# Nanobody mutations against UPF0102 protein EZJ44_01970

The target is UPF0102 protein EZJ44_01970 from Actinomycetaceae.

Target sequence: MSNESYFVETPLVDELLRCSRQDLGRWGEACARRYLENHDFVVYESNWRTRGGELDVIGYDPKREAIVAVEVKTRRRIGAGRPEEAITPAKLQRLRALLVQWVLNSGLHPNKLAIDSVGVHVQTHGYTLQHIKDIV

Starting nanobody, numbered sequentially: ELQLVESGGGLVQAGGSLTVSCAASGDTFGINVMGWSRQAPGKERELVAEISSVGSPYYADTVKGRFTISRDNAKNTLYLQMNSLKPEDTAMYYCAAETLNPYSGFVTHWGQGTQVTVSG

Backbone model:
Amino acid sequence: MSNESYFVETPLVDELLRCSRQDLGRWGEACARRYLENHDFVVYESNWRTRGGELDVIGYDPKREAIVAVEVKTRRRIGAGRPEEAITPAKLQRLRALLVQWVLNSGLHPNKLAIDSVGVHVQTHGYTLQHIKDIV
Amino acid sequence: ELQLVESGGGLVQAGGSLTVSCAASGDTFGINVMGWSRQAPGKERELVAEISSVGSPYYADTVKGRFTISRDNAKNTLYLQMNSLKPEDTAMYYCAAETLNPYSGFVTHWGQGTQVTVSG
């Protein structure tokens, strides 16, 4: 498991501090996708949904030779937001099963599967992004 | 376990200055954002300032230009320099640290607080 942290400057952050939780989440997922593509990931799909659940971002990391599901979490103030849903051991197993299902439908034959977490924290003139690899 | 301990609070006259500190110890790996919140008697806790792991700060409008947040990552210590203090700044000041737990998401850890009293 590794943890990398970045700050990204962006205009119009004041609107993000006031928008709906849904819009904030969509923006956070877009930030995560851009980050991943700028770090050599090939993003295959975003917001893949099935009856059994959903995956936020699915991509390929050539350095790990792995297809990766990336769970994205977004917050705009320390201590002020609502609690986020925990990734329990049972939820983690479901996320892995969903990733296997996606891979089987894709026809791809990856060497490795992984689950990562990306946290995005919005601030006045930008955001921090923290990437935790291999949470399994 | 991550522990946060504030210090440096006290009594100060209006117009004066004071620095409060917060030492983080224990499981400090993965700390992302740190910040200060305050709570006056009979009021809700409010965010005062926060600072990212790379030093990017945010300030509430009520303290902009008077307060400066900083952190020393080598010492795992958070600071709040408070200048031009007003009686309305009187509150218990709480240190907060945010971690991203892969299983729980964002988790905020709180200190026990340090009292700042500004007399007029």
């Amino acid at each position: 498991m590794s943890n990398e942290s970045y700050f990204v400057e962006t205009p119009l952050v004041d609107e993000l501090l006031r928008c709906s939780r849904q819009d904030l989440g969509r923006w956070g997922e877009a930030c995560a996708r851009r980050y991943l593509e700028n770090h050599d990931f090939v993003v295959y799909e975003s917001n893949w949904r099935t009856r059994g659940g959903e995956l936020d971002v699915i991509g390929y990391d050539p350095k790990r030779e792995a297809i990766v599901a990336v769970e994205v979490k977004t917050r705009r103030r320390i201590g002020a937001g609502r609690p986020e849903e925990a990734i329990t051991p049972a939820k983690l197993q479901r996320l892995r099963a969903l990733l296997v299902q996606w891979v089987l439908n894709s026809g791809l034959h990856p060497n490795k599967l992984a689950i990562d977490s990306v946290g995005v924290h919005v601030q006045t003139h930008g955001y921090t992004l923290q990437h935790i690899k291999d949470i399994v | 376990e991550l522990q946060l301990v504030e210090s440096g609070g006290g009594l100060v006259q209006a117009g004066g200055s004071l620095t409060v500190s917060c030492a983080a110890s224990g499981d400090t790996f993965g700390i992302n954002v740190m910040g200060w919140s305050r709570q006056a008697p009979g009021k809700e806790r409010e965010l005062v300032a926060e600072i990212s792991s790379v030093g990017s700060p945010y300030y509430a409008d009520t303290v902009k230009g008077r307060f400066t947040i900083s952190r020393d990552n080598a010492k795992n210590t958070l600071y709040l320099q408070m200048n031009s203090l007003k009686p309305e700044d009187t509150a218990m000041y709480y240190c907060a640290a945010e971690t991203l737990n892969p299983y729980s998401g964002f988790v905020t850890h709180w200190g026990q607080g340090t009292q700042v009293t500004v007399s007029g």

All structures and binding effects here are computed rather than measured, and may be mistaken.

## Design 1: L100F

L100F, in CDR3, presumably makes the binder superior to the starting nanobody. With Leu100 the model finds no reliable binding arrangement, whereas Phe100 settles against target Lys73, Ser117, Val118, Gly119, Gln130 and Ile132. A flat ring plausibly suits this strand surface, where Gly119 leaves room. L100F is carried forward.

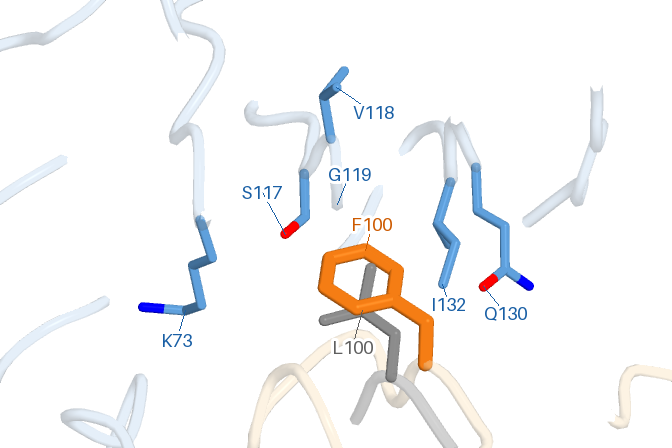
L100F, with the old side chain in gray, the new in orange, and target Lys73, Ser117, Val118, Gly119, Gln130 and Ile132 in blue. Each close-up shows one of several predicted models, with close polar atoms joined by dashes; the text goes by what most predictions agree on, which may be fewer bonds.

## Design 2: A96E

The binding outlook for A96E is likely negative against the running best. Ala96 in CDR3 rests on target Ile78, while Glu96 finds no lasting partner. Binder Glu50 also loses its hold on Ile78, although binder Phe29 gains contacts elsewhere. A charged group probably fits poorly beside this hydrophobic side chain. Ala96 stays.

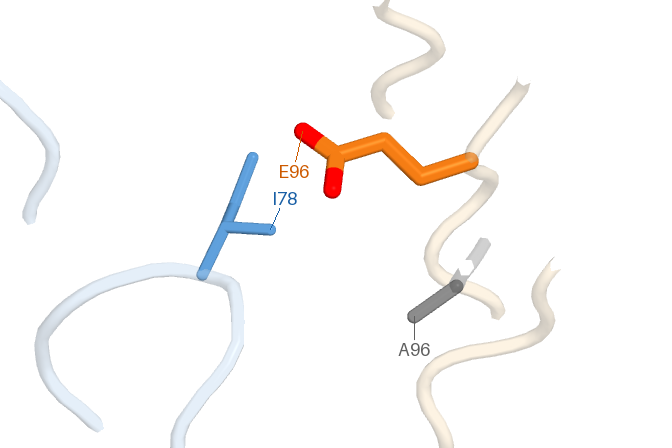
A96E beside target Ile78.

## Design 3: S56Y

S56Y is predicted to be an affinity-enhancing change. Ser56 in CDR2 only grazes target Thr124 and His125. Tyr56 lies against both, reaches target Phe7 and hydrogen-bonds to target Glu9. The ring seems to cover a surface that serine is too short to use. S56Y joins the running best.

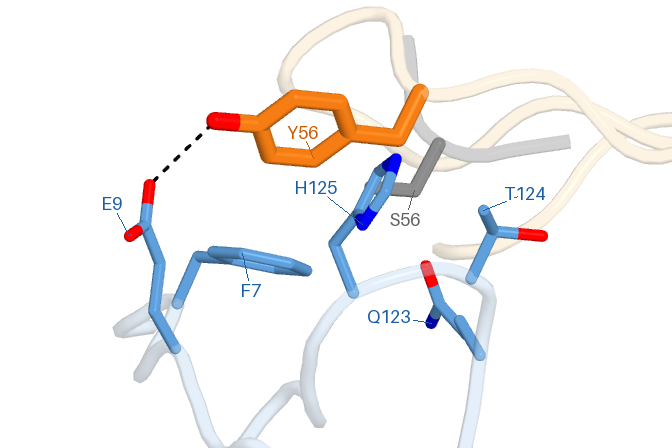
S56Y with target Phe7, Glu9, Gln123, Thr124 and His125.

## Design 4: G35S

Modelled binding after G35S is worse than that of the running best. Either residue at this CDR1 position only skims target Ile78. Binder Asn32 loses hydrogen bonds to target Gln123 and Thr128, and binder Glu50 loses one to the Ile78 backbone. Despite some new packing elsewhere, the added side chain may disturb its neighbours. Gly35 stays.

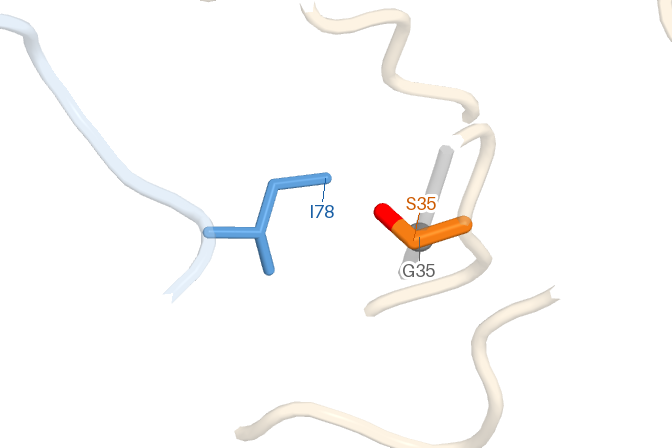
G35S near target Ile78.

## Design 5: Y103F

The predicted effect of Y103F, judged against the running best, is neutral. This CDR3 residue bonds to target Ile87 backbone to backbone, which needs no hydroxyl and survives the mutation. Binder Glu50 gains a salt bridge with target Arg77, while binder Ser52 leaves target Gln123. Tyr103 is retained.

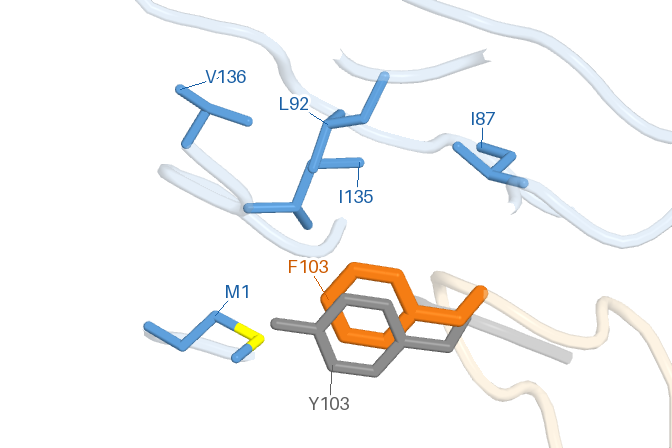
Y103F with target Met1, Ile87, Leu92, Ile135 and Val136.

## Design 6: F100W

Given F100W, the model expects diminished binding. Trp100 keeps most of the partners of Phe100 but loses target Lys73. The backbone bond to target Ile87 also passes from binder Tyr103 to Pro102, suggesting that the larger ring displaces CDR3. Phe100 stays.

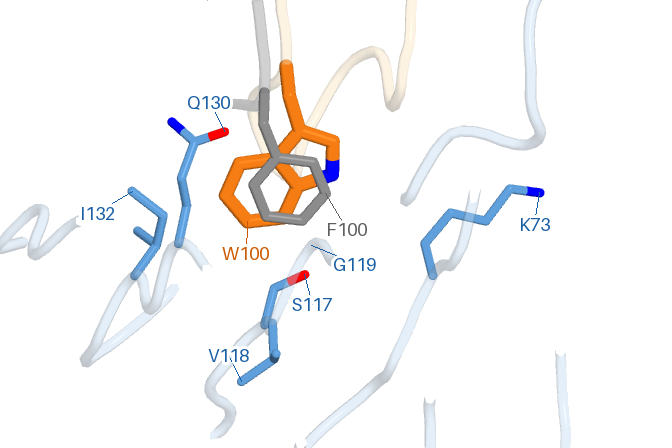
F100W with target Lys73, Ser117, Val118, Gly119, Gln130 and Ile132.

## Design 7: V33Y and P102F

Together, V33Y and P102F presumably make the binder far inferior to the running best. In CDR1, Val33 touches target Ile78, His121 and Gln123, but Tyr33 keeps only His121. In CDR3, Phe102 trades proline's contacts with target Met1 and Ile135 for a patch including Leu92, Ile115 and Asp116. Crowding at 33 or lost rigidity at 102 could be responsible. Neither is kept.

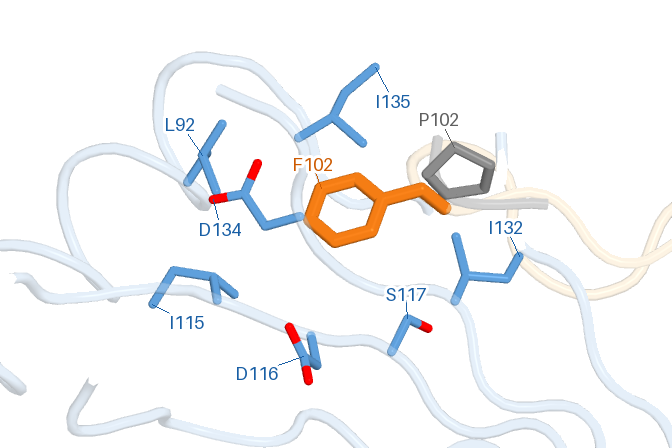
P102F among target residues including Leu92, Ile115, Asp116, Ile132 and Ile135.

## Design 8: N32D and E98D

For N32D with E98D, the binding outlook is likely positive. Asp32 in CDR1 preserves the hydrogen bonds to target Gln123 and Thr128 and adds one to His121. Asp98 in CDR3 retains the salt bridge with target Arg75 and the bond to His121, while gaining packing against His121 and a bond to the target Gly79 backbone. Short carboxylates appear to suit this polar area, though neither mutation can be credited alone. Both are carried forward.

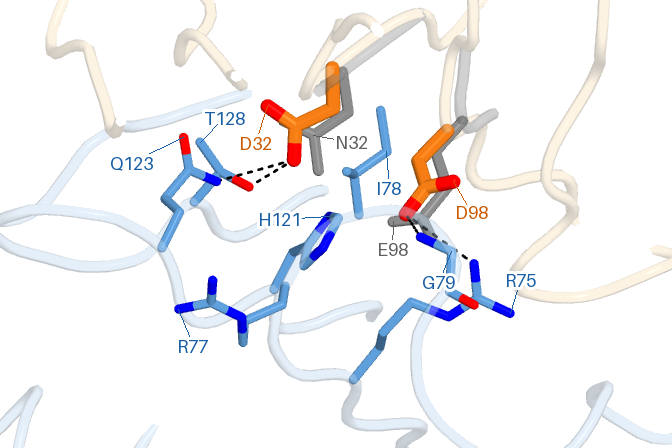
E98D and N32D among target residues including Arg75, Gly79, His121, Gln123 and Thr128.

## Design 9: Y56R and F100H

The Y56R and F100H variant is predicted to reduce affinity sharply. Tyr56 lies against target Phe7, Thr124 and His125, and Phe100 covers the patch around target Gly119. With both replaced, the model cannot place the binder reliably, so there are no new contacts to read. More polar side chains may undermine both packing sites. The pair is dropped.

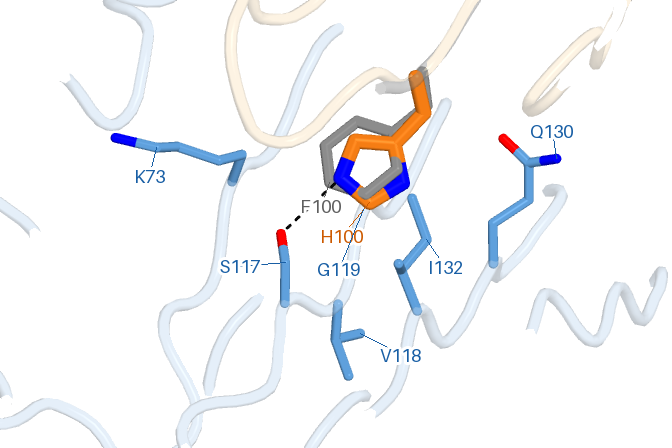
F100H with target Lys73, Ser117, Val118, Gly119, Gln130 and Ile132.

## Design 10: F29N and F106K

Computed binding after F29N and F106K is far worse than that of the running best, and no dependable complex emerges. Phe29 in CDR1 has no persistent target contact. Phe106 in CDR3 spans target Lys73 to Arg75, Glu84, and Gly119 to His121. Replacing that ring with a positive charge near two basic residues is the likelier cause, though it is not isolated. Both phenylalanines stay.

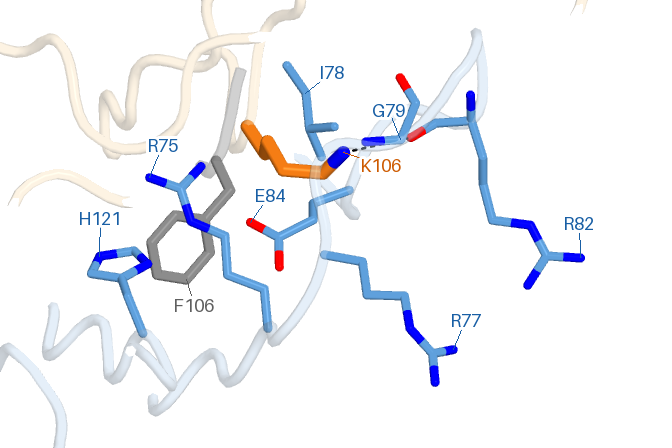
F106K among target residues including Arg75, Arg77, Glu84 and His121.

## Design 11: Y58E and S104R

The computed effect of Y58E with S104R is a reduction in binding. Tyr58 in CDR2 leans on target Arg77, whereas Glu58 meets target Thr124 instead. Position 104 in CDR3 only brushes target Glu84 and Ala86, whether serine or arginine. Losing the ring against Arg77 may explain the decline. Neither mutation is kept.

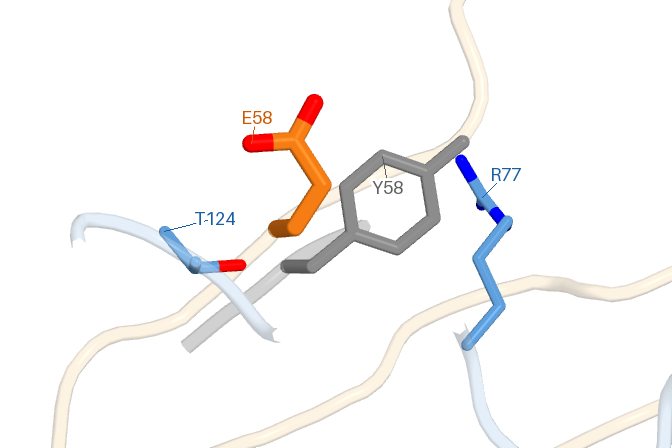
Y58E with target Arg77 and Thr124.

## Design 12: V54L and D98S

Given V54L and D98S, the model expects greatly diminished binding. Leu54 in CDR2 contacts target Phe7, as valine does. Ser98 replaces the salt bridge to target Arg75 with a hydrogen bond and loses target His121 and Gly79. The contacts point to the missing carboxylate, although the bulkier Leu54 may contribute. Val54 and Asp98 stay.

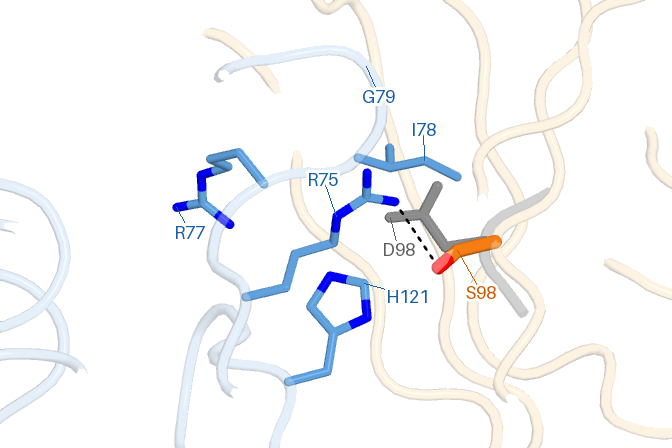
D98S with target Arg75, Arg77, Ile78, Gly79 and His121.

## Design 13: A97V and F100H

A97V with F100H presumably leaves the binder far inferior to the running best. Position 97 in CDR3 hardly reaches target Ile78 before or after. His100 gains a hydrogen bond to target Ser117 but gives up Lys73 and Gly119. The smaller, polar ring probably covers this patch less well, though an effect of Val97 on the loop cannot be excluded. Both are discarded.

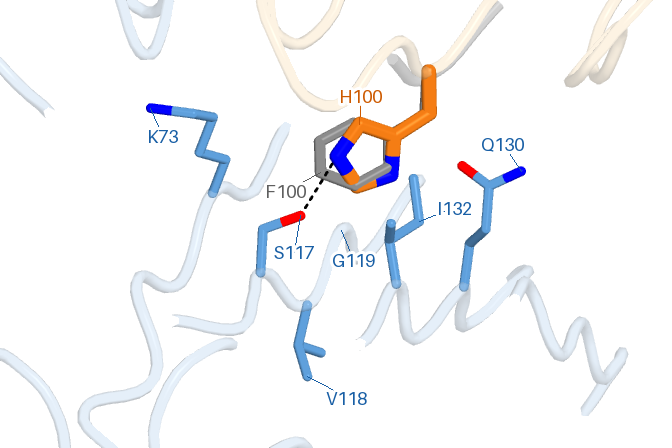
F100H beside target Lys73, Ser117, Val118, Gly119, Gln130 and Ile132.

## Design 14: G30N and S104K

The binding outlook for G30N with S104K is likely positive. Gly30 in CDR1 only grazes target Gln130, while Asn30 hydrogen-bonds to target Asn3. Lys104, like serine, stays at the fringe of target Glu84 and Ala86. Binder Tyr103 picks up target Met1, and binder Asp32 loses its bond to target His121. The new hydrogen bond or a loose attraction to Glu84 could help, but their shares are unresolved. Both mutations enter the running best.

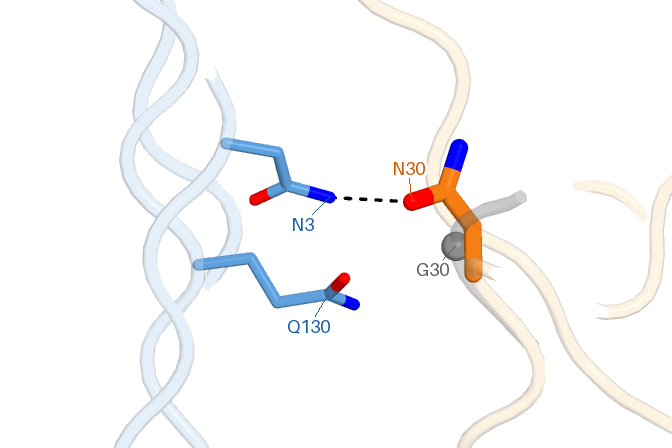
G30N with target Asn3 and Gln130.

## Design 15: Y103F and V107P

Y103F with V107P is modelled as an affinity-reducing change. Phe103 still touches target Ile135 but loses Met1 and the hydrogen bonds to the Ile87 and Ile135 backbones. Position 107, also in CDR3, has no stable target contact either way, yet binder Phe100 and Phe106 both shed packing. Since Y103F alone is predicted to be neutral in design 5, suspicion falls on proline. Neither is kept.

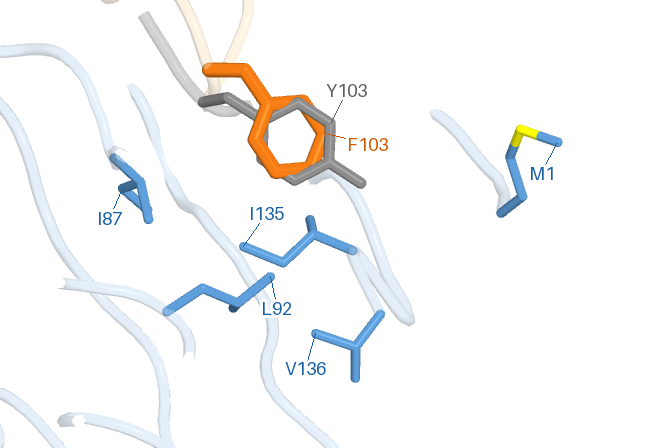
Y103F beside target Met1, Ile87, Leu92, Ile135 and Val136.

## Design 16: S53A and Y56F

Predicted binding after S53A and Y56F is on par with that of the running best. Position 53 in CDR2 remains at the margin of target Gln123. Phe56 loses target Glu9 but still lies against Phe7, Thr124 and His125. Unless the mutations offset each other, the ring seems to matter more than the hydroxyl. Ser53 and Tyr56 are retained.

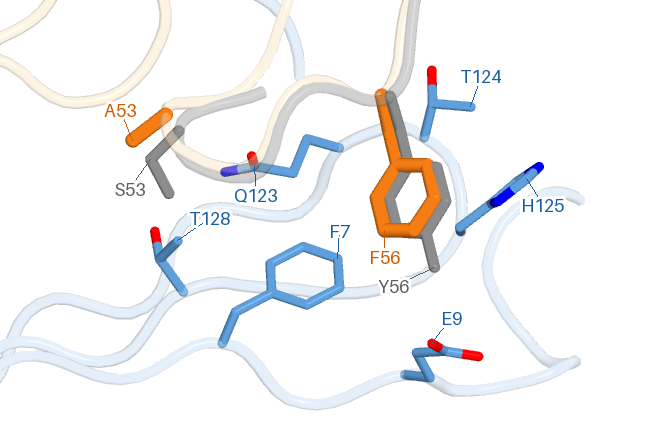
Y56F and S53A with target Phe7, Glu9, Gln123, Thr124, His125 and Thr128.

## Design 17: V107P

The predicted effect of V107P alone is a reduction in binding. Neither residue engages the target steadily, but binder Tyr103 again loses its bonds to the target Ile87 and Ile135 backbones. Hydrogen bonds around target His121 also rearrange. Proline restricts the backbone and lacks an amide hydrogen, so it probably reshapes CDR3, which could also account for design 15. Val107 stays.

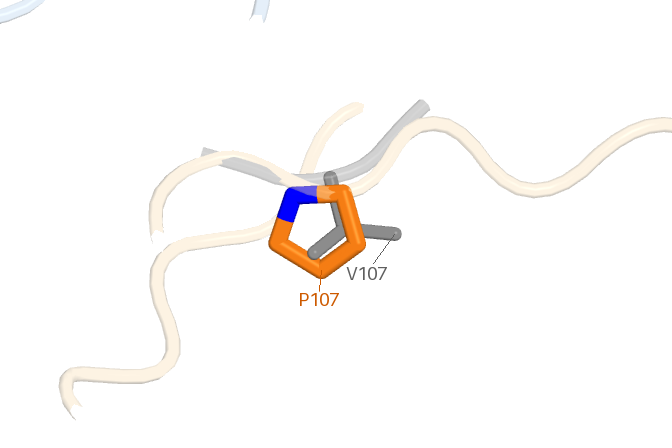
V107P, with no target residue near enough to be drawn.

## Design 18: F100A and Y103V

Given F100A and Y103V, the model expects much weaker binding. Of the broad patch under Phe100, Ala100 reaches only target Ile132. Val103 loses target Met1 and Ile135 and scarcely meets Ile87, whose backbone bond shifts to binder Lys104. Removing both rings plausibly strips away packing and lets the loop slip. Neither is kept.

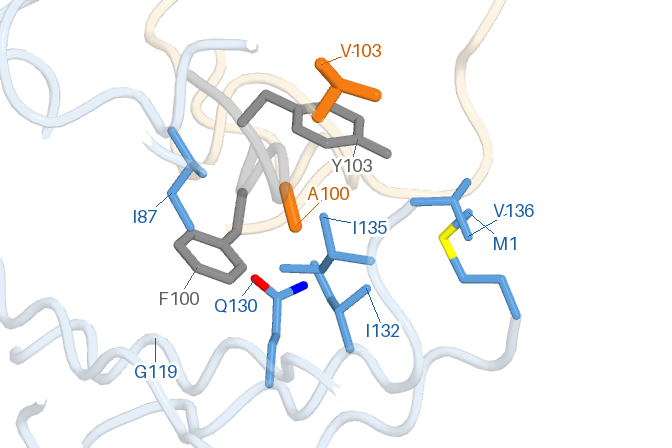
F100A and Y103V among target residues including Met1, Ile87, Gly119, Ile132 and Ile135.

## Final design: G30N, N32D, S56Y, E98D, L100F and S104K

Design 14 is the best overall, with a confidently modelled interface and far better predicted binding than the start.

Final sequence: ELQLVESGGGLVQAGGSLTVSCAASGDTFNIDVMGWSRQAPGKERELVAEISSVGYPYYADTVKGRFTISRDNAKNTLYLQMNSLKPEDTAMYYCAADTFNPYKGFVTHWGQGTQVTVSG

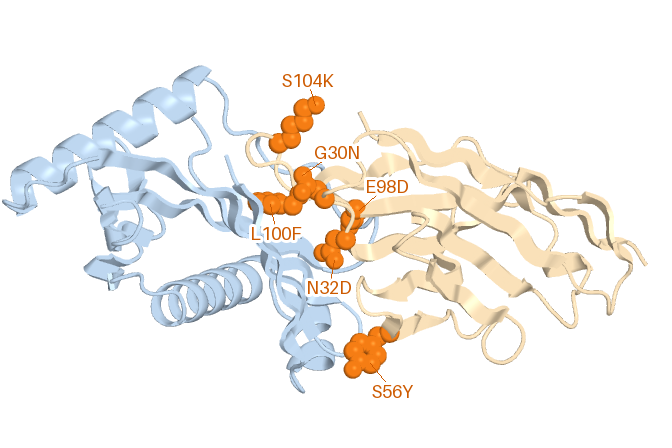
The final complex, with the target in pale blue, the binder in pale orange and the side chains that differ from the start as orange spheres.

## What the target wants from a binder

The predictions favor aromatic rings across the target's strands. Binder Phe100 covers the patch around target Gly119 and Ile132, where it outperforms leucine and tryptophan, and binder Phe106 covers the adjoining surface. Binder position 56 favors a ring against target Phe7, Thr124 and His125. At 103, a ring and a backbone bond to target Ile87 accompany the better designs. The tyrosine hydroxyl appears dispensable at both 56 and 103.

Around these rings, the model favors short polar side chains: binder Asp98 against target Arg75 and His121, Asp32 against target Thr128, and Asn30 against target Asn3. These and binder Lys104 come from paired mutations, so their individual value is uncertain.

Near target Ile78, the predictions favor keeping binder Gly35 and Ala96 small, and probably Val33 too. They disfavor proline at binder position 107, even though it makes no steady contact. On the evidence of paired mutations, they also argue against histidine or alanine at 100, lysine at 106 and loss of the negative charge at 98.